# Replacements in an antibody Fv against Buchnera aphidicola TusC

The binder, an antibody Fv, covered a largely helical face of Buchnera aphidicola TusC, where exposed hydrophobic side chains lay beside charged residues and neighbouring loops. All structures and binding outcomes described here were computed, not measured.

Target sequence: MNKIAFVFSHSPHGTSFGREGLDAIFGVSSILKKISLFFIGDGVLQLIKSYRSERILARNYTSAFSILSFYNIKNFYCCKSSLLERGLNFNTNFILNVNVLDSCVLRLKLVSYDAIINF

Starting design: VH: EVQLLESGGGLVQPGGSLRLTCATSGFTDEFDLYSWVRQAPGKGLEWVSSYLEYIRKTYYADSVKGRFTISRDNSKSTLSLHMNSLRAEDSALYFCAKFTLPPSPDGEGLSWGQGTLVTVSS VL: DIQMTQSPSTLSASVGDRVTITCRASQSVSYYLAWYQQKPGKAPKLLIYTADNLGSGVPSRFSGSGSGTEFTLTISSLQPDDFATYYCQHYLQAPLTFGQGTKVEIK

Predicted starting complex, target first:
């Protein structure tokens, strides 16, 4: 069974790592049994709705994330401590329906996947 | 500027077939979602079918699945809805709509046509 | 499938009134929600996209708020041109369901 975890750990600002991860997901999605997205570290910032960021940098980025649900990709996880370290909490308006997990729970969930690909 | 123009509506008997066409001139985007939305007389809006450009996937409401087929011809800038096995409850004004997922900040990401009327009656 | 429930179904208001229409989703749609205005005999017109962004050319008296399962459309000072039926729609995933509509009648 091909269960792949896609881990986003970089800020959306000044990089294309989030977009590259989404393109990789769609490139292999037809051959995988389970796809899950994990947002950790600065990657949690990719979940934050921002009027300026969405209008300038994230137009295609936000559109690509919204397509995940249309493709039946719904397993989204976010690190609680990464949010708290950045002054955010579970009441934050996220662009995806994420499950916010403690870092130890998230780590345990990650080991259940056949591979982990970082962006 | 995006402009949507529907055609192909008309009167048809139950069990019959009809092809709706929507001319979709103007700006296009890889994340465009093309949709058919219908409205029966005096009723609300009902989503019927969509085509998502980026992944080239089709989606249908349960009420029309197996009977209707949405298709997109980018070379002719045309969206079509082939409707088979028509029923009285399919009678409605059918709108063509286009929006980018999510809608673009430039305001051209969501447009509606004026609709084409389909009447299924014996 | 995600069901969208609007309230009220009908409301009557005077020019200048503040009008509030609510839309509730049966499960979270994040902020992938649009509001439309439809006048008799016309196609729907986009008012609000992504829960709280004003559509192009839409008067600033219209505003949207909310996320997840609860959303609000507000008209800060109702104008005669605002007599219409208003619909919410989520676009998180297929099916792209609409609320049943709210008819705003000018007193």
């Amino acid at each position: 069974m091909n269960k792949i975890a896609f881990v986003f750990s970089h800020s959306p600002h000044g990089t294309s790592f989030g977009r590259e991860g989404l393109d990789a997901i769609f490139g292999v999605s037809s051959i995988l049994k389970k796809i899950s997205l994990f947002f950790i570290g600065d990657g949690v910032l990719q979940l934050i709705k921002s009027y300026r960021s969405e209008r300038i940098l994230a137009r295609n980025y936000t559109s690509a994330f919204s397509i995940l649900s249309f493709y039946n990709i719904k397993n989204f996880y976010c690190c609680k401590s990464s949010l708290l370290e950045r002054g955010l909490n579970f009441n934050t308006n996220f662009i995806l329906n994420v499950n916010v997990l403690d870092s130890c729970v998230l780590r345990l969930k990650l080991v259940s996947y056949d591979a982990i690909i970082n962006f | 500027e995006v402009q949507l123009l529907e055609s192909g509506g008309g009167l048809v008997q139950p069990g019959g077939s009809l092809r709706l066409t929507c001319a979709t001139s103007g700006f296009t985007d890889e994340f465009d979602l093309y949709s058919w939305v219908r409205q029966a007389p005096g009723k609300g809006l009902e989503w019927v079918s969509s085509y998502l450009e980026y992944i080239r996937k089709t989606y249908y409401a349960d009420s029309v699945k197996g009977r209707f087929t949405i298709s997109r011809d980018n070379s002719k800038s045309t969206l079509s809805l082939h409707m088979n096995s028509l029923r009285a409850e399919d009678s409605a004004l059918y709108f063509c709509a286009k929006f980018t997922l999510p809608p673009s900040p430039d305001g051209e990401g969501l447009s509606w046509g004026q609709g084409t009327l389909v009447t299924v009656s014996s | 499938d995600i069901q969208m429930t609007q309230s009220p179904s009908t409301l009557s208001a005077s020019v200048g009134d503040r009008v509030t229409i609510t839309c509730r989703a049966s499960q979270s749609v994040s902020y992938y929600l649009a509001w439309y205005q439809q006048k008799p005999g016309k196609a729907p017109k986009l008012l609000i996209y992504t829960a709280d962004n004003l559509g192009s050319g839409v008067p600033s008296r219209f505003s949207g708020s909310g996320s997840g399962t609860e959303f609000t459309l507000t008209i800060s000072s109702l104008q005669p041109d605002d007599f219409a039926t208003y619909y919410c729609q989520h676009y998180l995933q297929a099916p792209l369901t609409f609320g049943q509509g709210t008819k705003v009648e000018i007193k």

Numbering is sequential along each chain. Each variant was made from and compared with the incumbent, the best design so far.

## Heavy-chain Leu33Thr and light-chain Tyr32Ser

Heavy-chain Leu33 rested on target Phe70, while light-chain Tyr32 lay against target Ser66 and Ile95, hydrogen-bonding to the latter's backbone. Together, the replacements were expected to hurt binding greatly. No reliable pose emerged, perhaps because the smaller, polar side chains left hydrophobic surface uncovered.

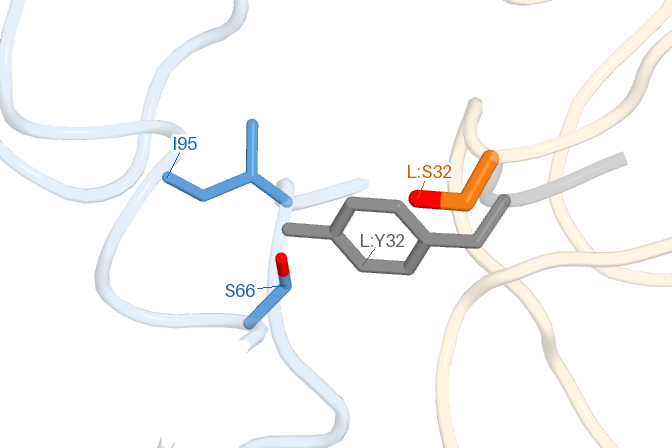
Light-chain Tyr32Ser near target Ser66 and Ile95, with the old side chain gray, the new one orange and target residues blue. Here and below, any dashes link polar atoms that lie close in one sampled model; the description keeps to bonds found in a majority of the models.

## Heavy-chain Thr100Asp/Leu101Pro/Glu108Asp and light-chain Tyr31Ser

Heavy-chain Leu101 touched target Phe70, whereas Thr100 and Glu108 had no steady partners. Light-chain Tyr31 met target Lys49, Asn93, Phe94 and Ile95. This combination was expected to hurt severely. The Fv could not be placed confidently, and no single replacement could be blamed.

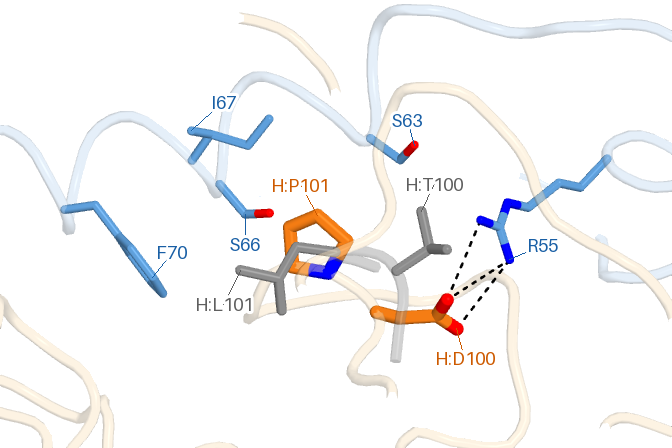
Heavy-chain Thr100Asp/Leu101Pro near target Ser63, Ser66, Ile67 and Phe70.

## Heavy-chain Ile55Leu and light-chain Gln93Asp

Heavy-chain Ile55 contacted target Phe26 and Tyr71; light-chain Gln93 touched target Ser69 and hydrogen-bonded to target Lys74. The pair was expected to help greatly, and this variant became the incumbent. Leu55 retained both aromatic partners, while Asp93 formed a salt bridge with Lys74. Charge pairing plausibly contributed, although neither replacement was tested alone.

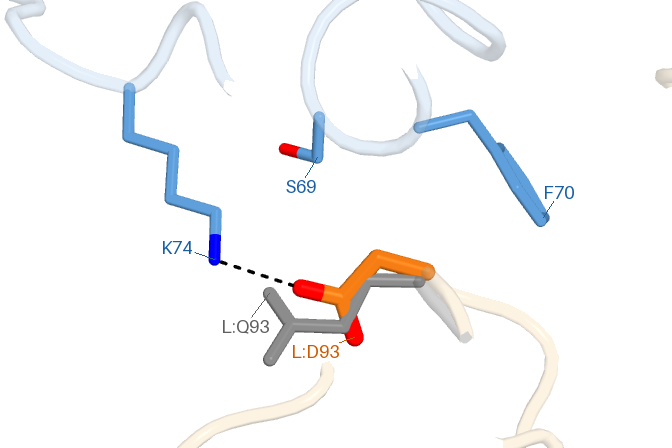
Light-chain Gln93Asp near target Ser69, Phe70 and Lys74.

## Light-chain Ser30Leu/Tyr32Ser/Thr50Ile/Asp93Pro

Light-chain Ser30 and Tyr32 hydrogen-bonded to the backbone of target Phe94 and Ile95, respectively. Light-chain Thr50 touched target Lys49, and Asp93 paired with target Lys74. Replacing all four was expected to hurt badly. The pose became uncertain, possibly because several polar anchors disappeared together.

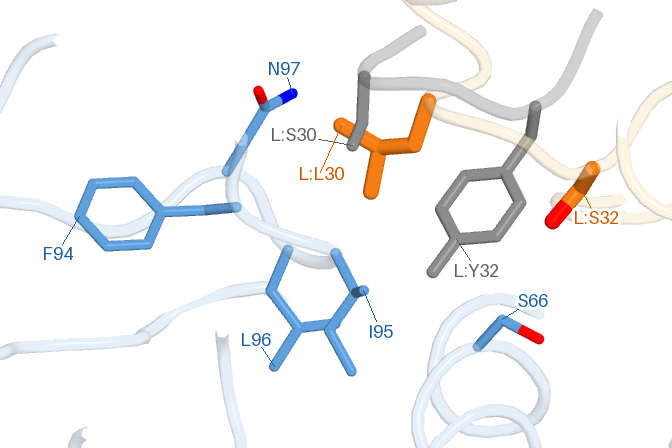
Light-chain Ser30Leu/Tyr32Ser near target Ser66, Phe94, Ile95 and Asn97.

## Heavy-chain Leu101Asn

In the incumbent, heavy-chain Leu101 leaned on target Phe70 and made a backbone hydrogen bond to target Ser63. Asparagine was expected to hurt. Its backbone bonded to target Ser66 instead, and the Phe70 contact disappeared, suggesting lost packing that nothing else in this variant made up for.

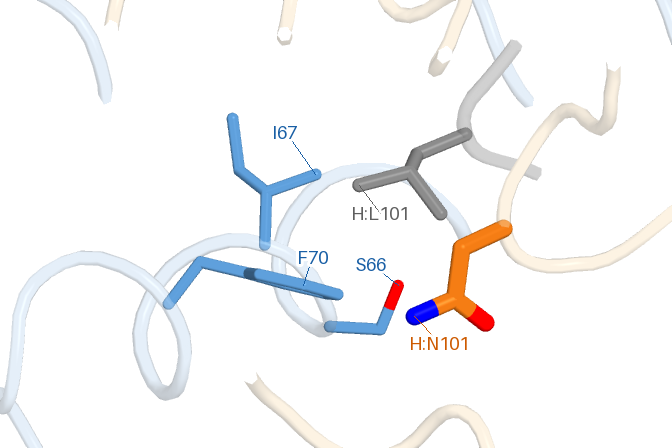
Heavy-chain Leu101Asn near target Ser66, Ile67 and Phe70.

## Heavy-chain Leu33Phe/Leu52Ile and light-chain Ser28Leu/Asp93Leu

Both heavy-chain leucines touched target Phe70, with Leu52 also reaching target Ile67 and Tyr71. Light-chain Ser28 hydrogen-bonded to target Asn97, and Asp93 paired with target Lys74. The set was expected to hurt considerably. No dependable complex was obtained; altered packing and lost polar bonds were both possible causes.

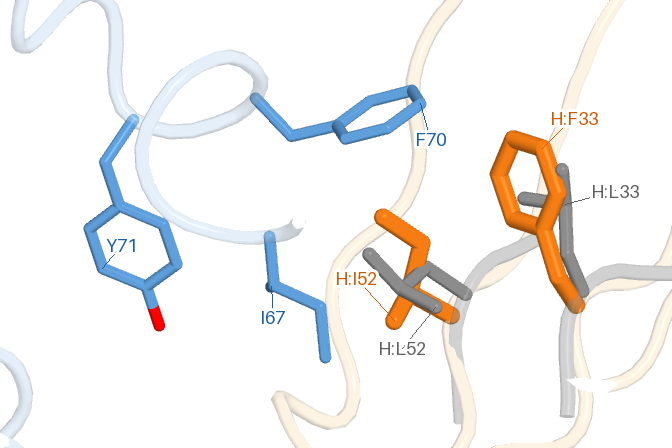
Heavy-chain Leu33Phe/Leu52Ile near target Ile67, Phe70 and Tyr71.

## Heavy-chain Phe31Leu/Tyr54Leu

Heavy-chain Phe31 lay against target Leu22, Ser63 and Ile67. Heavy-chain Tyr54 spanned target Arg19, Leu22, Phe26, Ile67 and Tyr71, with hydrogen bonds to target Asp23 and Tyr71. The two leucines were expected to hurt greatly. The binding mode was left unresolved, perhaps because leucine offers neither a broad ring nor a hydroxyl.

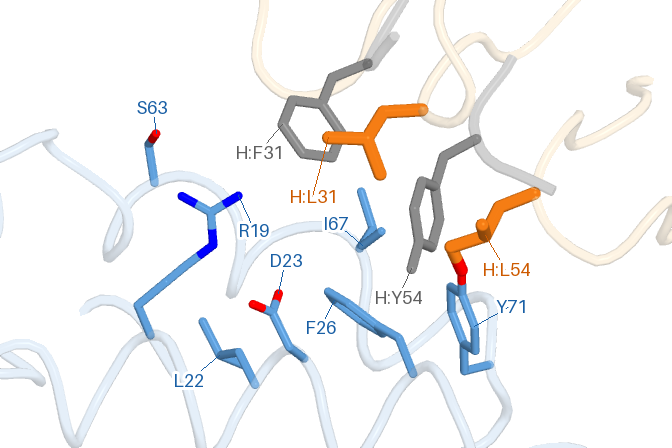
Heavy-chain Phe31Leu/Tyr54Leu near target Leu22, Asp23, Phe26 and Ile67.

## Light-chain Tyr31Phe/Ala94Lys

Light-chain Tyr31 contacted target Lys49 and Asn93 through Ile95, hydrogen-bonding to the Asn93 backbone; light-chain Ala94 only grazed target Phe70. This variant was expected to hurt markedly. Phe31 kept the packing without the hydrogen bond, Lys94 remained peripheral, and heavy-chain Leu52 lost target Phe70. These modest shifts did not readily explain so large an effect.

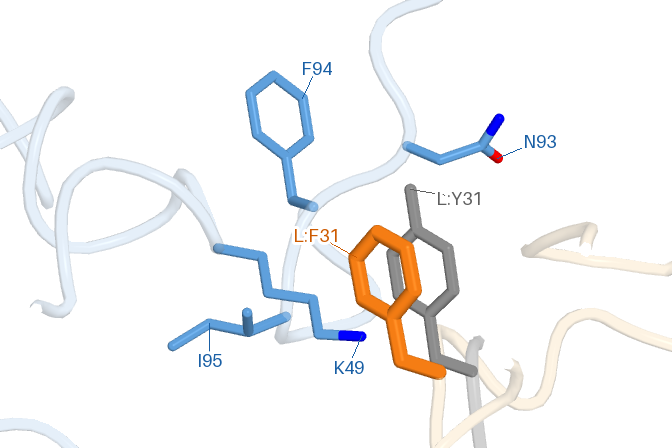
Light-chain Tyr31Phe near target Lys49, Asn93, Phe94 and Ile95.

## Heavy-chain Leu55Ile/Leu101Pro and light-chain Tyr31Ser/Asp93Gln

Heavy-chain Leu55 met target Phe26 and Tyr71, and Leu101 met target Phe70. Light-chain Tyr31 covered the target loop around Ile95, while Asp93 paired with target Lys74. The combination was expected to hurt severely and gave no trustworthy pose. It undid the earlier gain and repeated Leu101Pro and Tyr31Ser, so the causes could not be separated.

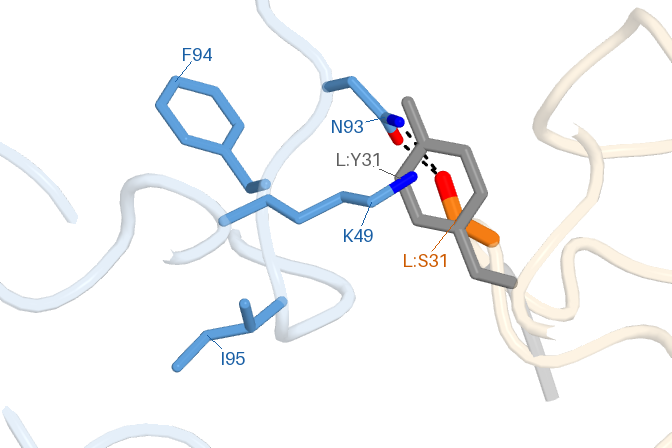
Light-chain Tyr31Ser near target Lys49, Asn93, Phe94 and Ile95.

## Heavy-chain Tyr59Asp/Leu101Tyr and light-chain Ser28His/Thr50Pro

Heavy-chain Tyr59 and Leu101 both touched target Phe70, with Tyr59 also hydrogen-bonding to its backbone. Light-chain Ser28 bonded to target Asn97, and Thr50 adjoined target Lys49. These replacements were expected to hurt greatly. Placement of the Fv was unreliable, and disturbed packing around Phe70 was one possible reason.

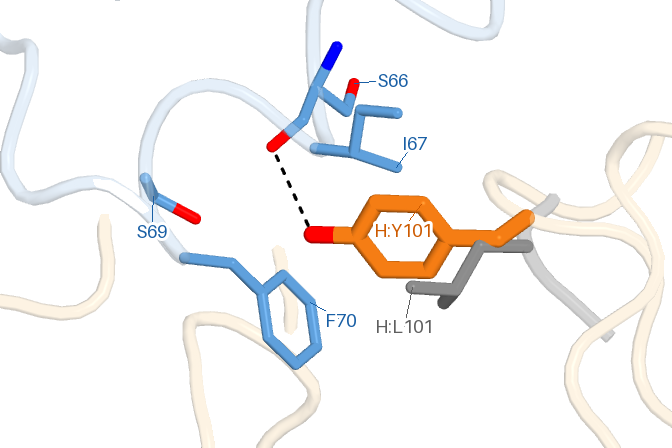
Heavy-chain Leu101Tyr near target Ser66, Ile67, Ser69 and Phe70.

## Heavy-chain Glu30Asp

Heavy-chain Glu30 lay against target Arg19 in a salt bridge. Shortening it was expected to make little difference, and the incumbent stayed. Aspartate preserved both interactions, suggesting that either acid could reach the arginine.

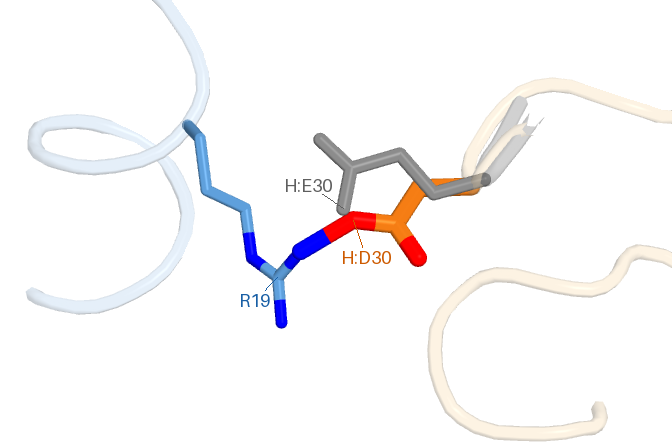
Heavy-chain Glu30Asp beside target Arg19.

## Heavy-chain Tyr54Ile

Heavy-chain Tyr54 bridged the target's Arg19–Phe26 stretch and its Ile67 and Tyr71. Isoleucine was expected to hurt greatly. It touched only Ile67, and neighbouring heavy-chain Phe31 lost target Leu22. A short aliphatic group apparently could neither span the site nor bond to target Asp23.

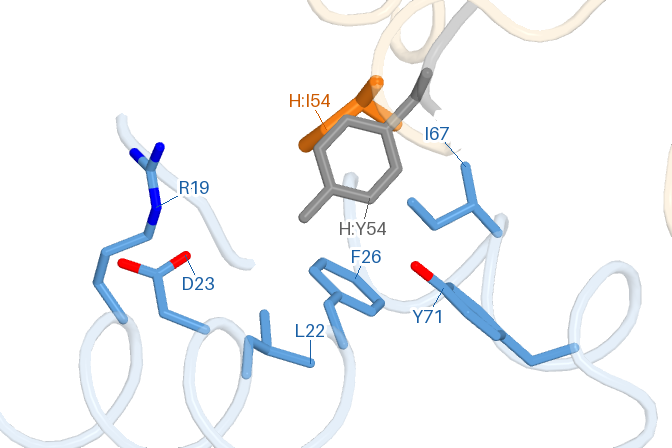
Heavy-chain Tyr54Ile near target Arg19, Asp23, Phe26, Ile67 and Tyr71.

## Light-chain Tyr31Ile

Light-chain Tyr31 touched target Lys49, Phe94 and Ile95 and hydrogen-bonded to the backbone of target Asn93. Isoleucine here was expected to help, and the variant became the incumbent. Ile31 kept only Lys49 and Ile95, but light-chain Thr50 and Asn53 gained hydrogen bonds to Lys49. The tyrosine's hydrogen bond was therefore dispensable, and a compact hydrophobic group may have let its neighbours approach the lysine.

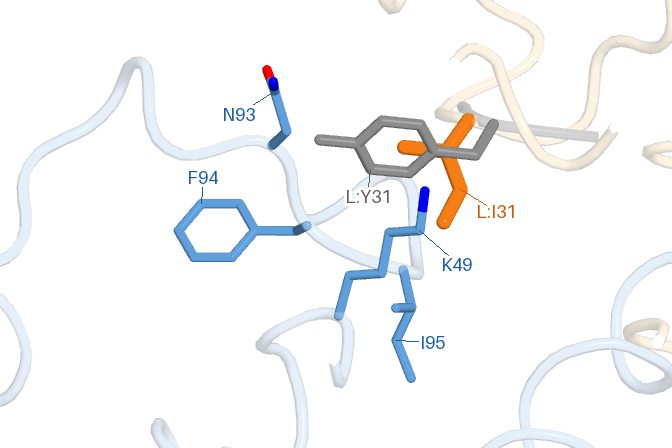
Light-chain Tyr31Ile near target Lys49, Asn93, Phe94 and Ile95.

## Heavy-chain Phe31Val/Pro102Ile

Heavy-chain Phe31 contacted target Leu22, Asn60, Ser63 and Ile67, while Pro102 sat on target Thr62 and Ser63. The pair was expected to hurt. Val31 retained only Ile67, Ile102 met target Asn60, Ser63 and Ala64, and heavy-chain Tyr54 lost its bond to the target Asp23 backbone. Valine's shorter reach may have loosened this region, though neither replacement was isolated.

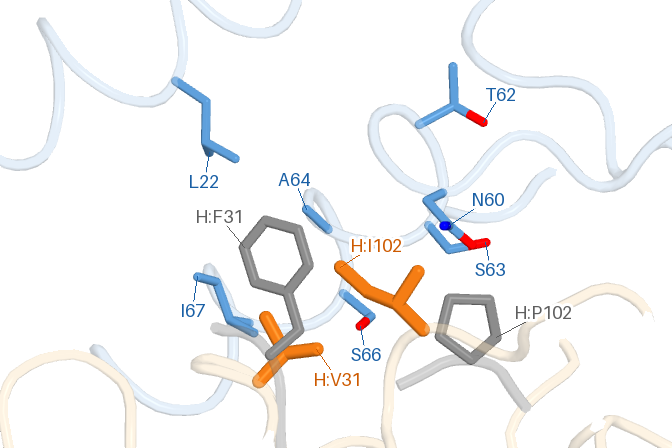
Heavy-chain Phe31Val/Pro102Ile near target Leu22, Asn60, Ser63 and Ile67.

## Heavy-chain Tyr54Ile with light-chain Ile31 present

In this incumbent, heavy-chain Tyr54 kept its earlier partners and also hydrogen-bonded to the target Leu22 backbone. Isoleucine was again expected to hurt greatly. Only its contact with target Ile67 survived, and heavy-chain Glu30 lost its salt bridge to target Arg19, suggesting that the tyrosine also steadied its neighbours.

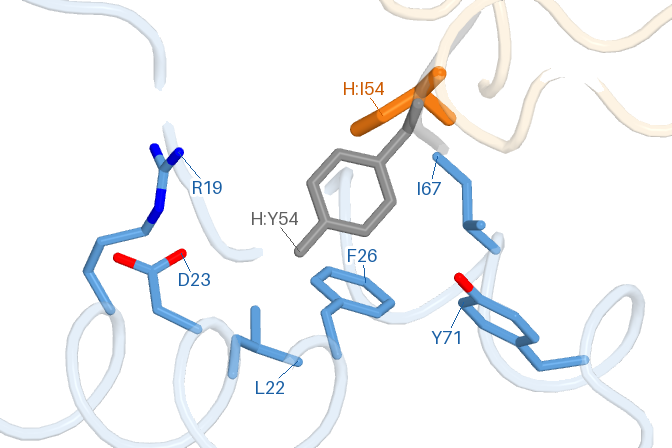
Heavy-chain Tyr54Ile near target Arg19, Leu22, Asp23 and Ile67.

## Heavy-chain Glu30Asp/Leu101Gln and light-chain Ser30Ala/Asn53Glu

Heavy-chain Glu30 paired with target Arg19, and Leu101 touched target Ser63, Ile67 and Phe70. Light-chain Ser30 hydrogen-bonded to the target Phe94 backbone, and Asn53 to target Lys49. The four replacements were expected to help, and all passed into the new incumbent.

Heavy-chain Asp30 kept its salt bridge, while heavy-chain Gln101 and light-chain Ala30 merely brushed the target. Light-chain Glu53 formed a salt bridge with target Lys49, lay against target Tyr51 and bonded to the target Arg52 backbone. These gains may have outweighed the lost contacts, but Asn53Glu was not tested alone.

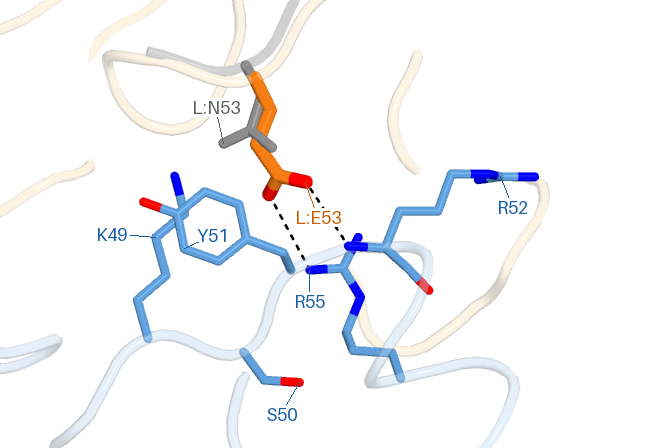
Light-chain Asn53Glu near target Lys49, Tyr51 and Arg52.

## Heavy-chain Tyr54Val

Heavy-chain Tyr54 now lay against target Arg19, Leu22, Phe26 and Tyr71 and still hydrogen-bonded to target Asp23. Valine was expected to hurt, so the incumbent stood. It only skimmed target Ile67, and heavy-chain Asp30 lost its salt bridge to Arg19. Like isoleucine, valine probably lacked the necessary reach and polar tip.

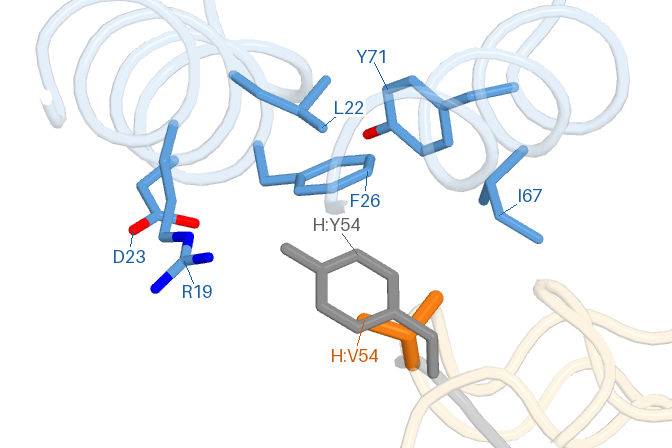
Heavy-chain Tyr54Val near target Arg19, Asp23, Phe26, Ile67 and Tyr71.

## The resulting design and the target's preferences

The best design carried heavy-chain Glu30Asp/Ile55Leu/Leu101Gln and light-chain Ser30Ala/Tyr31Ile/Asn53Glu/Gln93Asp. It was expected to bind far better than the start, and its modelled interface was confident.

Final design: VH: EVQLLESGGGLVQPGGSLRLTCATSGFTDDFDLYSWVRQAPGKGLEWVSSYLEYLRKTYYADSVKGRFTISRDNSKSTLSLHMNSLRAEDSALYFCAKFTQPPSPDGEGLSWGQGTLVTVSS VL: DIQMTQSPSTLSASVGDRVTITCRASQSVAIYLAWYQQKPGKAPKLLIYTADELGSGVPSRFSGSGSGTEFTLTISSLQPDDFATYYCQHYLDAPLTFGQGTKVEIK

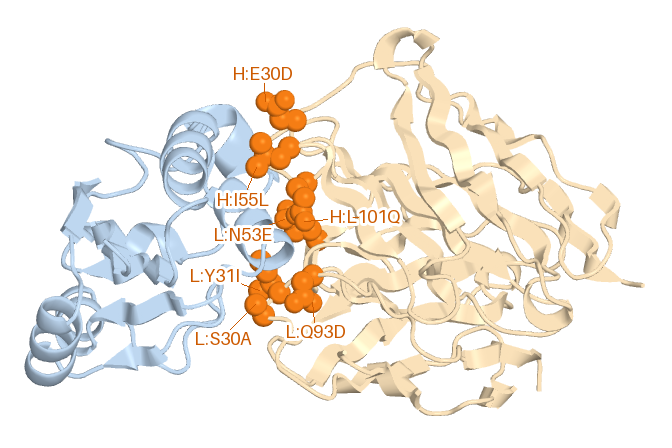
The whole final complex, with the target pale blue, the binder pale orange and side chains differing from the start as orange spheres.

The predictions favored hydrophobic cover over target Leu22, Phe26, Ile67, Phe70 and Tyr71, supplied by heavy-chain Phe31, Leu33, Leu52, Tyr54, Leu55 and Tyr59 and light-chain Leu96. The clearest preference was for tyrosine at heavy-chain 54, combining a broad ring with hydrogen bonding to target Asp23. At the target's Ile95 loop, they favored isoleucine over tyrosine at light-chain 31, with light-chain Tyr32 and Ser28 retained as hydrogen-bonding partners.

Around this core, the favored designs set acids against the target's basic residues: either acid at heavy-chain 30 for Arg19, heavy-chain Glu108 for Arg52, light-chain Asp52 and Glu53 for Lys49, and light-chain Asp93 for Lys74. The predictions disfavored aliphatic residues at heavy-chain 54 and asparagine at heavy-chain 101. On evidence from combined replacements only, they also argued against shrinking heavy-chain Phe31, placing serine at light-chain 31 or 32, introducing prolines at contact positions and removing the charge at light-chain 93.